Mutations in a minibinder against a DUF4262 domain protein

The target is a DUF4262 domain-containing protein from Pseudonocardiaceae.

Target sequence: MCRHCDHPDAREDHERFLREQIKDNGWVVVGIDGDRLYPPWAYTVGLTELGRPELVVTGMDAPQSVLLLNSVAAHFVHAEPSRPGEQVRLRDGPLIEFVELEQPSAHLFKAWEFYEHELRALQIVHADERGRWPWNPAFRGGRGGQPVLGMRAD

Starting binder sequence: PRRDRRVILIIRLDGDGTITFTDEDGRVLGSYRVDLEPQREALARAPDDLRSQVEALRAAIEEQVPGISDSDLTDAAKFLLTIFTLAEYSEGQ

In silico complex, binder last:
């Protein structure tokens, strides 16, 4: 796999693969595994081409993040996108609030490769099992772990 | 071709400084070990804009991993920039 990155075939690198996946599926998800020092996060690439902001989740493991991102992305594509500050109770998921990212290019680096200054992103901020939000000091019993990458809307 | 989850790339930084790229099937696409302290120092000295920060990290990584492809070098640099940014958010809570 990686040995081909330095060959003529490397010109068909992940960028070409990404473009094909976006064309076939509408968007794709890039995941970042977490560590004890770094929370996990994931984001979409491709919603920008459909006139929608990209979506980001932090502090949620990859399998759950993929399910959440795909569910909200499908809604954004087929209906009016949610606005910053809007809270939504997902049928089989957590209560969420949308927060617009201040510097999407700093966090969605694969999306930035494609969209640059056109890139807009909303973070799907989720409440914990007790209904507390990351801006509440008691979130996850005080353990935190969901960085909020922008300012809450009023 | 099968596209089950639309997950196409997983990136991980291990505690020993190893950055690993895997595909959706868990296959390793690349694996590179870097000392993180020179990376933090390079970032701290860079001008406060994303392009300069990515370029500083690219240079610092390339010194430690000669022969890394340009594509992987860029991805690693951007990934480290994001990790360092997210670590600050986590500690600032």
């Amino acid at each position: 796999m990686c040995r081909h990155c330095d060959h003529p075939d490397a010109r068909e690198d992940h960028e070409r693969f990404l473009r094909e996946q976006i064309k076939d599926n509408g968007w794709v998800v890039v995941g970042i595994d977490g560590d004890r020092l770094y929370p996990p996060w994931a984001y979409t690439v491709g919603l920008t081409e459909l006139g929608r902001p990209e979506l980001v989740v932090t502090g949620m493991d990859a399998p759950q993040s993929v399910l959440l991102l795909n569910s909200v992305a499908a809604h954004f594509v087929h209906a009016e996108p949610s606005r910053p500050g809007e809270q939504v109770r997902l049928r089989d998921g957590p209560l969420i609030e949308f927060v617009e990212l201040e510097q999407p290019s700093a966090h969605l680096f694969k999306a930035w490769e494609f969209y640059e200054h056109e890139l807009r992103a909303l973070q799907i901020v989720h409440a914990d099992e007790r209904g507390r939000w990351p801006w509440n000091p008691a979130f996850r019993g005080g353990r935190g772990g969901q960085p909020v990458l922008g300012m809450r809307a009023d | 071709p099968r596209r089950d989850r639309r997950v196409i790339l997983i990136i991980r930084l291990d505690g020993d400084g190893t950055i690993t790229f895997t595909d959706e099937d868990g296959r390793v696409l690349g694996s590179y070990r870097v000392d993180l302290e020179p990376q933090r120092e390079a970032l701290a000295r860079a001008p406060d804009d994303l392009r300069s920060q990515v370029e500083a990290l690219r240079a610092a990584i390339e010194e430690q991993v000669p022969g890394i492809s340009d594509s992987d070098l860029t991805d690693a640099a951007k990934f480290l920039l994001t990790i360092f940014t997210l670590a600050e958010y986590s500690e600032g809570q």

All structures and binding effects here are computed estimates that await experimental testing.

Mutant 1. Predicted affinity after Leu9 to Phe, Asp23 to Glu and Asp72 to Glu stands about level with that of the starting design. In the binder's first strand, Phe9 trades a backbone hydrogen bond to target Gly31 for contact with target Gly31, Asp33 and Ala62. Loop residue Glu23 grazes target His14, and Glu72 in helix 3 makes no lasting contact. The binder shifts, and its new contacts may offset weaker strand pairing. The starting design remains the incumbent.

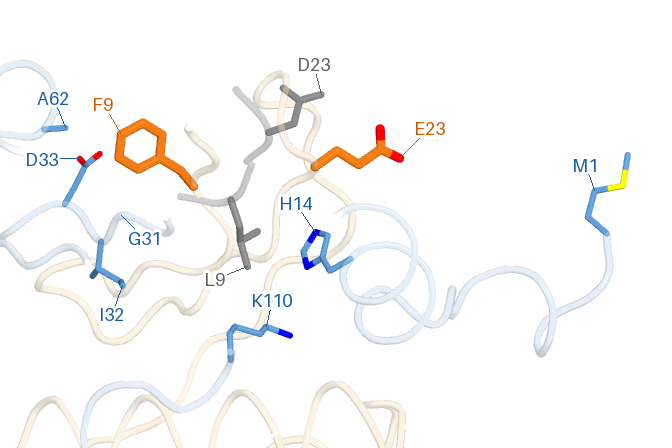
Leu9 to Phe and Asp23 to Glu with target His14, Gly31, Asp33 and Ala62, showing old side chains in gray, new ones in orange and target residues in blue. Throughout, dashed lines are the polar contacts of just the one model drawn; the description keeps to bonds found in a majority of the models.

Mutant 2. Leu29 to Phe with Asp72 to Met probably leaves the binder holding the target far more tightly, by prediction. Neither position, in strand 3 and helix 3 respectively, touches the target consistently before or after, although binder Leu9 gains contact with target Val30. These contacts do not explain so large a gain. Both mutations enter the new incumbent.

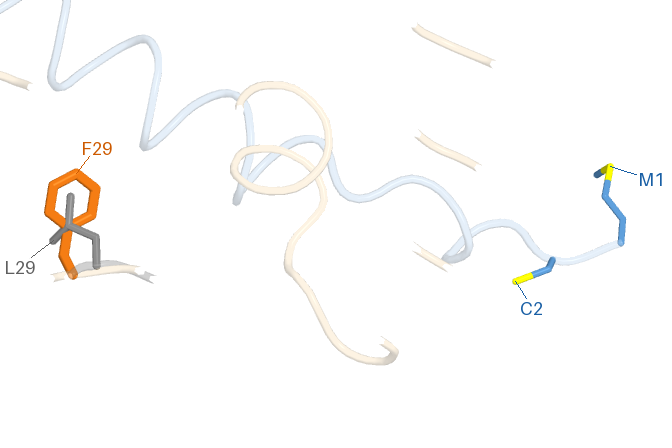
Leu29 to Phe, with target Met1 and Cys2.

Mutant 3. With Ile8 to Trp and Ala87 to Arg, the modelled binder may well bind less avidly. Loop residue Ile8 lies against target Leu18 and Val28 and forms a backbone hydrogen bond with target Val29. Trp8 keeps these and adds target Phe17, while Arg87 reaches from helix 3 to target Tyr38. The added contacts do not account for the loss, though the bulky indole may fit poorly. The incumbent stays.

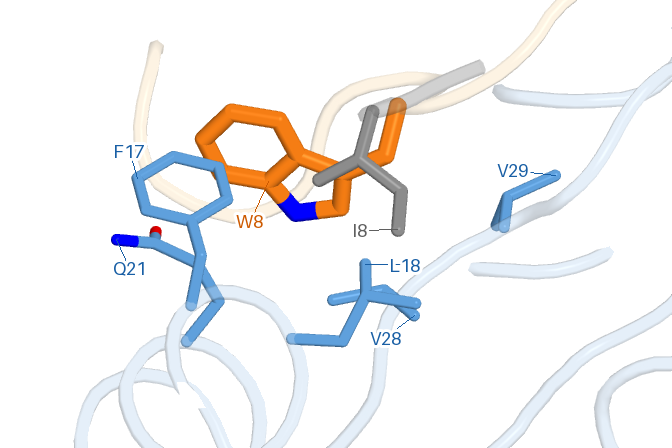
Ile8 to Trp, with target Phe17, Leu18, Gln21, Val28 and Val29.

Mutant 4. For the binder in complex with the target, Arg6 to Tyr with Leu9 to Val is computed to reduce affinity. Tyr6, in the opening loop, still touches target Asn25 and Trp27 and adds Asn70, but lacks the hydrogen bonds Arg6 makes to target Asn25 and Val29. Val9 keeps its strand contacts and adds target His14. Binder Val7 takes over the Val29 bond while Ile8 leaves target Leu18 and Val28, suggesting that the segment slips. Neither mutation is kept.

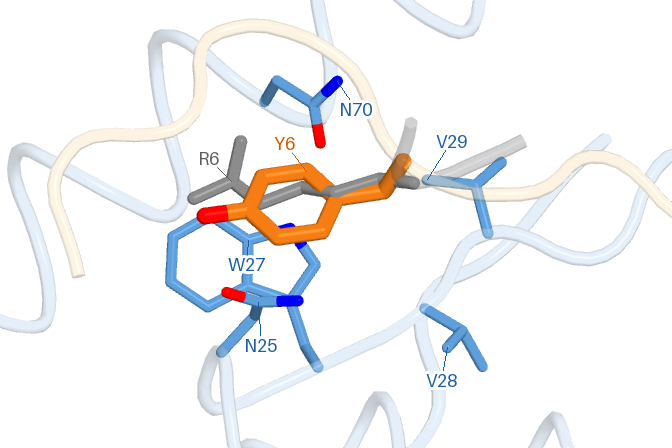
Arg6 to Tyr, with target Asn25, Trp27, Val29 and Asn70.

Mutant 5. The Ile8 to Trp, Ser90 to Ala variant is a drop, predicted to bind worse. Trp8 retains the isoleucine's contacts and adds target His4 and Gln21. Near the binder's C-terminus, Ser90 only brushes target Pro39 and Pro147, and Ala90 brushes Pro147 alone. Tryptophan is the common factor with mutant 3, which makes it the likelier cause.

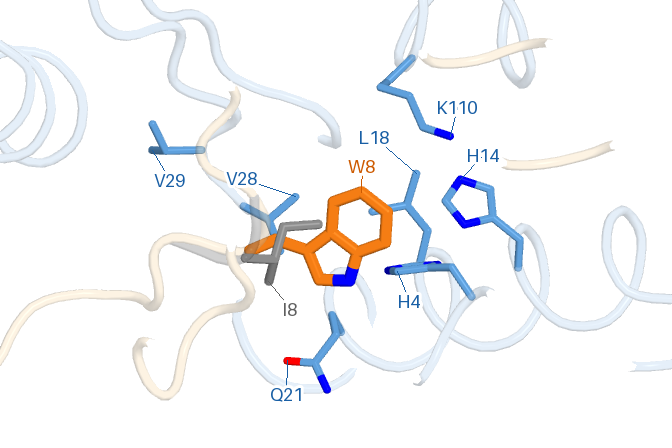
Ile8 to Trp, with target His4, Leu18, Gln21, Val28 and Val29.

Mutant 6. If Arg3 to Leu and Leu50 to Gln are introduced, the predicted verdict is essentially no change. Leu3 skims target Asn70, where the loop arginine has no stable partner. In helix 2, Gln50 preserves the leucine's contact with target Ser105 and Ala106 and adds hydrogen bonds to target Gln103 and the Ser105 backbone. These may merely repay the cost of taking an amide out of water. The incumbent is unchanged.

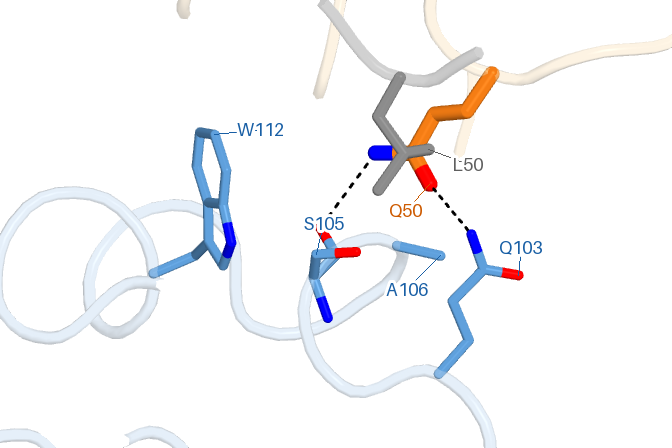
Leu50 to Gln, with target Gln103, Ser105, Ala106 and Trp112.

Mutant 7. Computed affinity after Leu50 to Asp and Lys78 to Arg stands below that of the incumbent. The short, charged Asp50 loses target Ala106 and scarcely reaches Ser105. In helix 3, Lys78 lies across target Phe109 and Trp112, whereas Arg78 meets only Phe109. Reduced cover of this largely nonpolar surface could explain the decline, and both mutations are discarded.

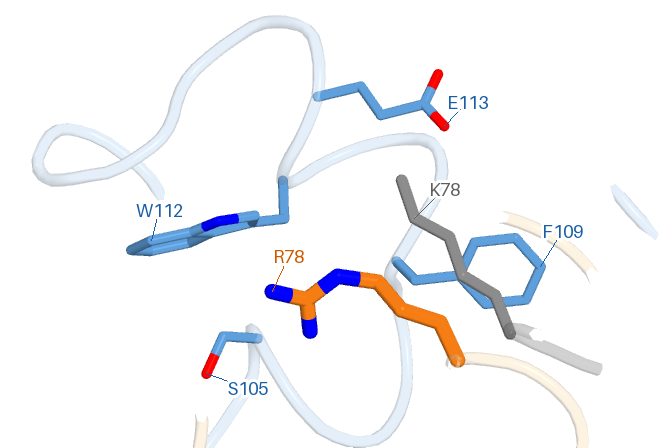
Lys78 to Arg, with target Ser105, Phe109, Trp112 and Glu113.

Mutant 8. Val7 to Pro, Ile10 to Arg and Arg40 to Ala probably leave the modelled binder gripping the target more tightly. Pro7 keeps the valine's contact with target Val66, adds Val29 and Gly31, and may stiffen the loop leading into strand 1. On that strand, Ile10 rests against target Gly31 and Asp33, whereas Arg10 forms a salt bridge with Asp33, a better match for an acid. Position 40 in helix 1 has no regular target contact either way, and binder Arg6 lets go of target Asn25 and Trp27. The credit cannot be divided, and all three mutations join the incumbent.

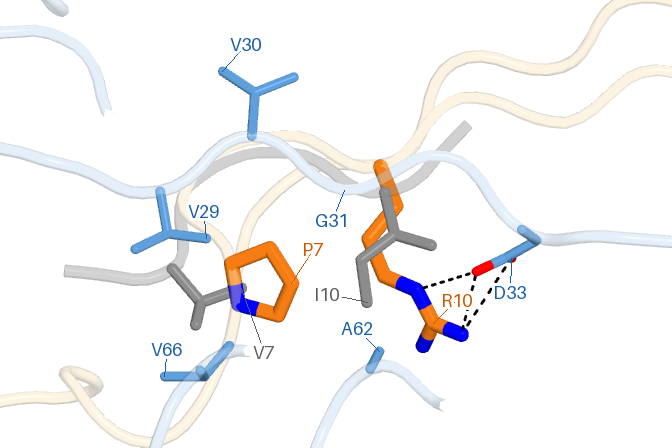
Val7 to Pro and Ile10 to Arg, with target Val29, Gly31, Asp33 and Val66.

Mutant 9. With Val28 to Thr and Tyr89 to Ile, the binder may well bind more avidly, according to the prediction. Loop position 28 has no lasting partner in either form. Late in helix 3, Tyr89 hydrogen-bonds to target Glu102 and leans on Val148 and Leu149, while Ile89 only lightly touches target His107, Pro147, Val148 and Leu149. The thinner contact offers no clear reason for the gain. This mutant becomes the incumbent.

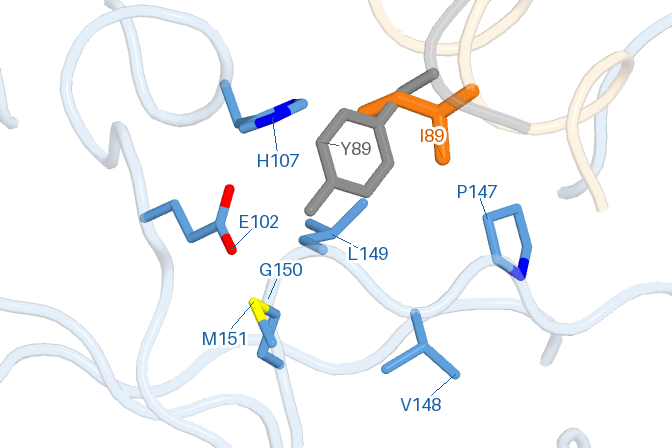
Tyr89 to Ile, with target Glu102, His107, Pro147, Val148 and Leu149.

Mutant 10. For the complex, the combination of Arg3 to Leu, Arg12 to Val and Thr82 to Ala is predicted to be roughly affinity-neutral. Leu3 loses faint contacts with target Val66 and Asn70. Val12 in strand 1 still touches target Asp33 but cannot form the arginine's salt bridge. Ala82 in helix 3 keeps target Trp41 and Phe109 and loses His107. The lost interactions look dispensable, perhaps partly because binder Arg10 can also pair with Asp33. The incumbent holds.

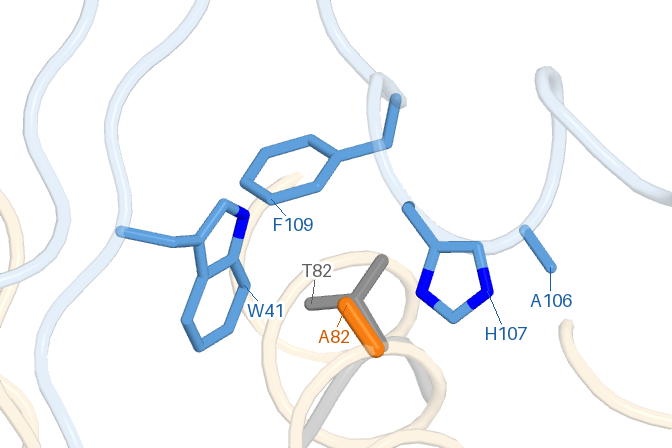
Thr82 to Ala, with target Trp41, Ala106, His107 and Phe109.

Mutant 11. The Ile8 to Trp, Leu81 to Tyr variant is a drop, with weaker computed binding. Ile8 nestles against target Phe17, Leu18 and Val28, with backbone hydrogen bonds to target His14 and Val29. Trp8 gives up that arrangement to lie by target Val29, Gly31, Ala62, Pro63 and Val66. The binder shifts, and its Pro7 loses target Gly31 and Val66. Tyr81 in helix 3 makes a new contact with target Ala106, apparently too little to compensate.

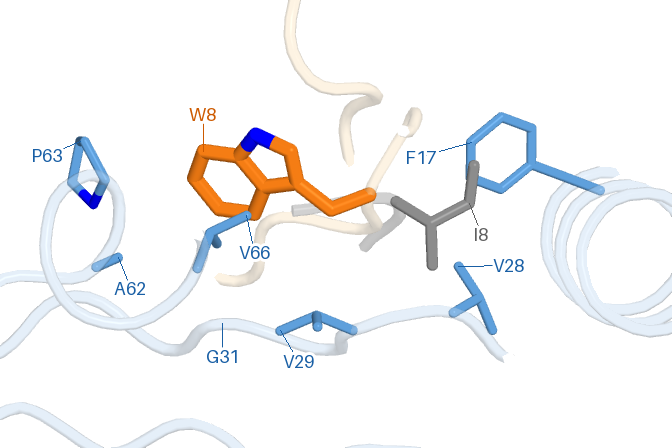
Ile8 to Trp, with target Phe17, Val28, Val29, Ala62, Pro63 and Val66.

Mutant 12. If Asp4 to Ile, Leu9 to Val and Leu13 to Ile are introduced, the predicted verdict is severe impairment. In the incumbent, loop residue Asp4 grazes target Val66, Leu67 and Asn70, Leu9 meets target His14, Val30 and Lys110, and Leu13 meets target Tyr38. The mutant yields no reliable bound structure, so its contacts are unknown. Branching closer to the backbone might spoil the fit of strand 1, but that is conjecture. None is retained.

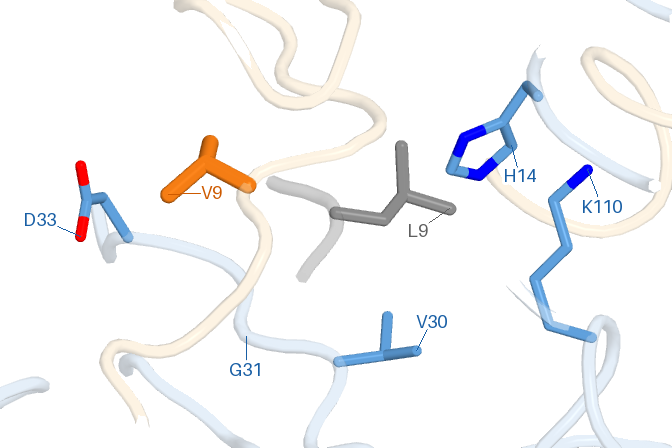
Leu9 to Val, with target His14, Val30, Gly31, Asp33 and Lys110.

Mutant 13. Modelled affinity after Ile8 to Trp and Ile83 to Ala stands below that of the incumbent. Trp8 again leaves target Phe17, Leu18 and Val28 for the surface around Ala62 and Val66, displacing binder Pro7 as the complex shifts. Ala83 in helix 3 keeps contact with target Tyr38 and adds Trp41. Tryptophan at position 8 has now failed with four different partners, suggesting that it is too large. The incumbent stays.

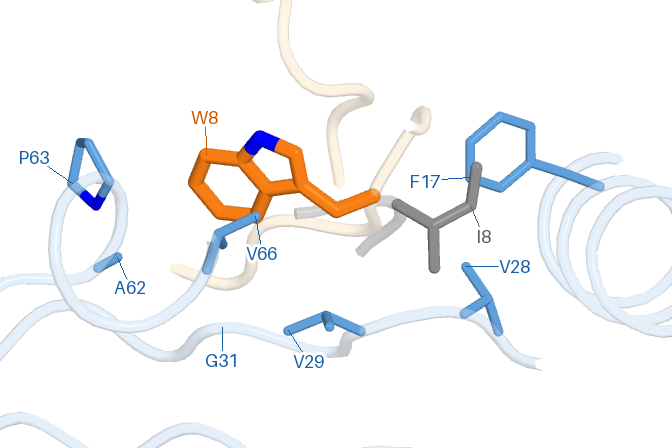
Ile8 to Trp, with target Phe17, Val28, Gly31, Ala62, Pro63 and Val66.

Mutant 14. Asp4 to Leu, Leu13 to Phe and Phe29 to Ser probably leave the binder attached far less tightly in the model. Leu4 gains a backbone hydrogen bond to target Asn70, and Phe13 still meets target Tyr38. Phe29, which in the current incumbent lies against target Arg11 and His14, gives way to a serine that just reaches target Cys5 and Asp6. Losing the ring is a plausible cost, though position 13 may contribute too. All three are rejected.

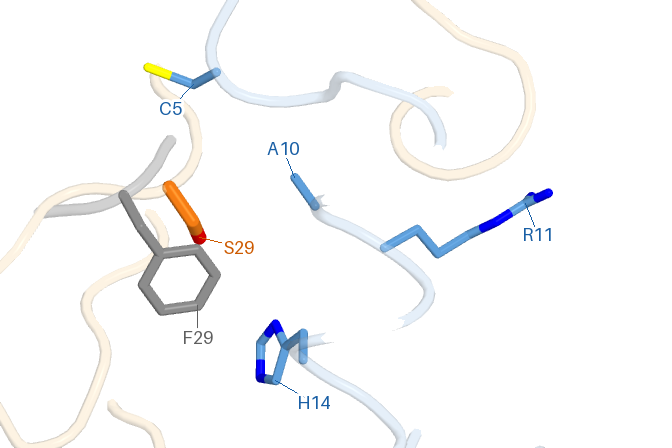
Phe29 to Ser, with target Cys5, Ala10, Arg11 and His14.

Mutant 15. With Thr82 to Ala and Ala87 to Arg, the binder may well bind much as before, by computation. Ala82 again loses target His107, and Arg87 again reaches target Tyr38. Elsewhere, binder Tyr32 releases target Asp6 and binder Asp75 loses its salt bridge to target Arg11. Both mutations appear tolerated, which further implicates Trp8 in mutant 3. The incumbent is kept.

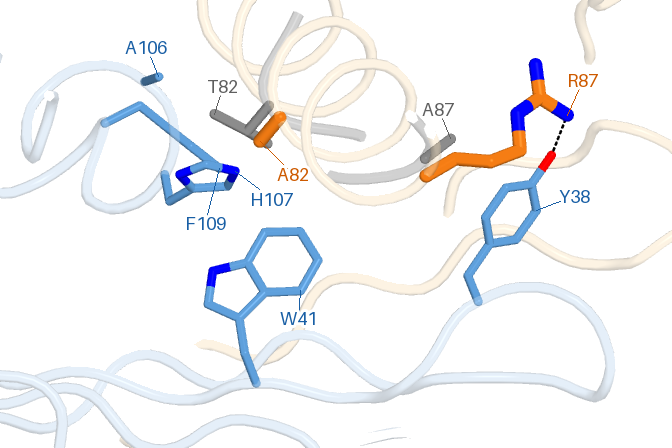
Thr82 to Ala and Ala87 to Arg, with target Tyr38, Trp41, His107 and Phe109.

Mutant 16. For the bound complex, Leu13 to Met with Leu50 to Gln is predicted to reduce affinity sharply. Met13 keeps target Tyr38 and adds a backbone hydrogen bond to it. Gln50 hydrogen-bonds to target Ser105 but gives up the leucine's contacts with target Ala106 and Trp112, and binder Val54 also leaves Trp112. Gln50 was tolerated in mutant 6, so either Met13 is responsible or the nonpolar contact matters more in this incumbent. Neither is carried forward.

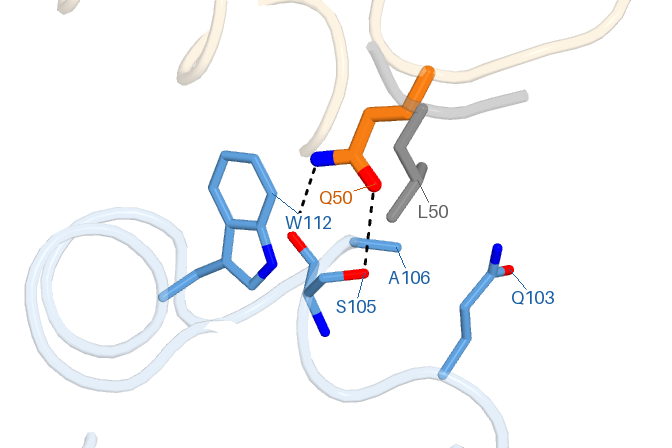
Leu50 to Gln, with target Gln103, Ser105, Ala106 and Trp112.

Mutant 17. The Pro7 to Trp, Leu13 to His variant is a drop, expected to bind far worse. Trp7 touches the same target residues as the proline, Gly31, Ala62 and Val66, but lacks its backbone constraint. The more polar His13 makes only glancing contact with target Asp35 and Tyr38. Every replacement of Leu13 has accompanied a large loss, although none is tested alone.

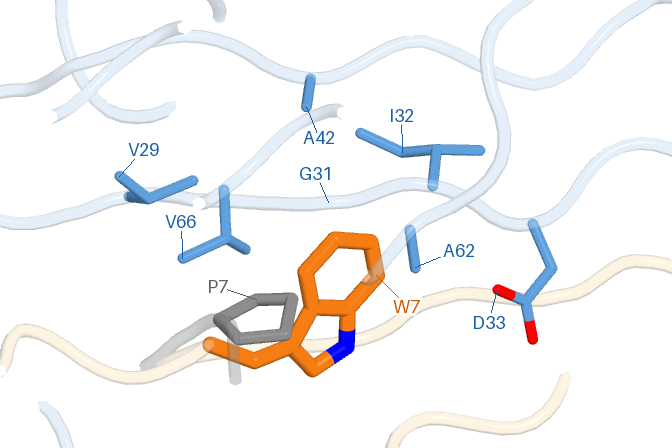
Pro7 to Trp, with target Gly31, Ala62 and Val66.

Mutant 18. If Glu24 to Trp and Met72 to Tyr are introduced, the computed verdict is major impairment. Trp24 settles against target Phe17, where the loop glutamate only brushes target His14 and Phe17. Met72 touches target Asp6 and Arg11 in the incumbent, but Tyr72 keeps only Arg11. Binder Pro7, Arg12 and Leu50 also lose interactions, so the large rings may disturb the overall seating. The incumbent stands.

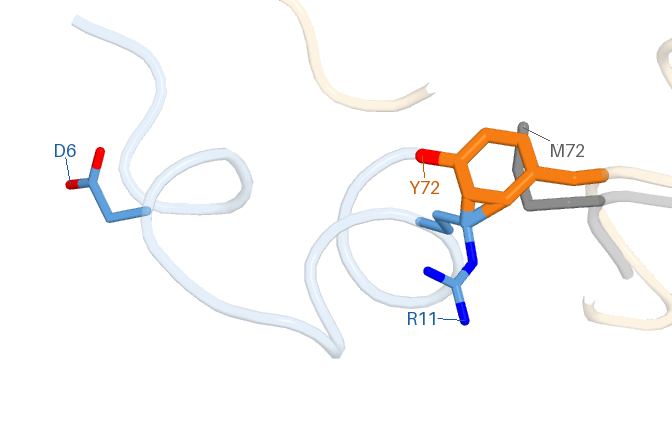
Met72 to Tyr, with target Asp6 and Arg11.

The best design is mutant 9, predicted to bind far better than the start, with a confidently modelled interface. It carries Val7 to Pro, Ile10 to Arg, Val28 to Thr, Leu29 to Phe, Arg40 to Ala, Asp72 to Met and Tyr89 to Ile.

Final sequence: PRRDRRPILRIRLDGDGTITFTDEDGRTFGSYRVDLEPQAEALARAPDDLRSQVEALRAAIEEQVPGISDSMLTDAAKFLLTIFTLAEISEGQ

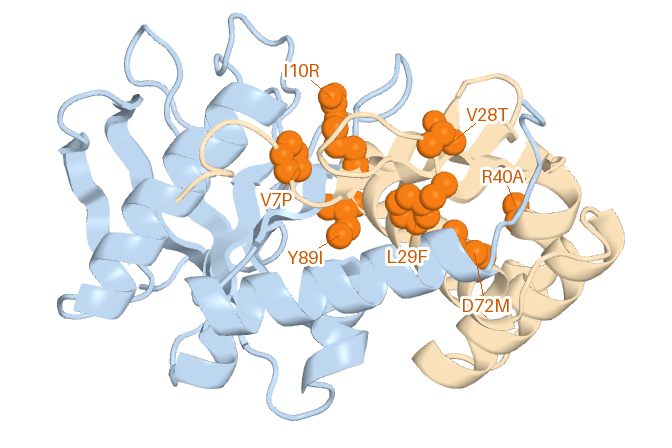
The final complex, with the target in pale blue, the binder in pale orange and side chains that differ from the start as orange spheres.

The predictions favor a binder whose residues 8, 9 and 11 pair through their backbone with target Val29, Gly31 and Asp33. Around that pairing, they favor compact proline at 7, medium aliphatic side chains at 8 and 9, arginine at 10 facing target Asp33, and leucine at 13 against target Tyr38. Binder Phe29 and Met72 supply a ring and a flexible nonpolar chain beside target Arg11. Binder Leu50, Lys78 and Phe79 cover the target surface around Ala106, Phe109 and Trp112, while Asp75 pairs with target Arg11 and Lys110. Binder position 82 accepts threonine or alanine, and the favored design has isoleucine at 89.

The predictions most consistently disfavor tryptophan at binder position 8 and replacement of Leu13. Valine at 9, serine at 29, aspartate at 50, arginine at 78, tyrosine at 6 or 72, and tryptophan at 7 or 24 also merit caution, although each appears only alongside other mutations.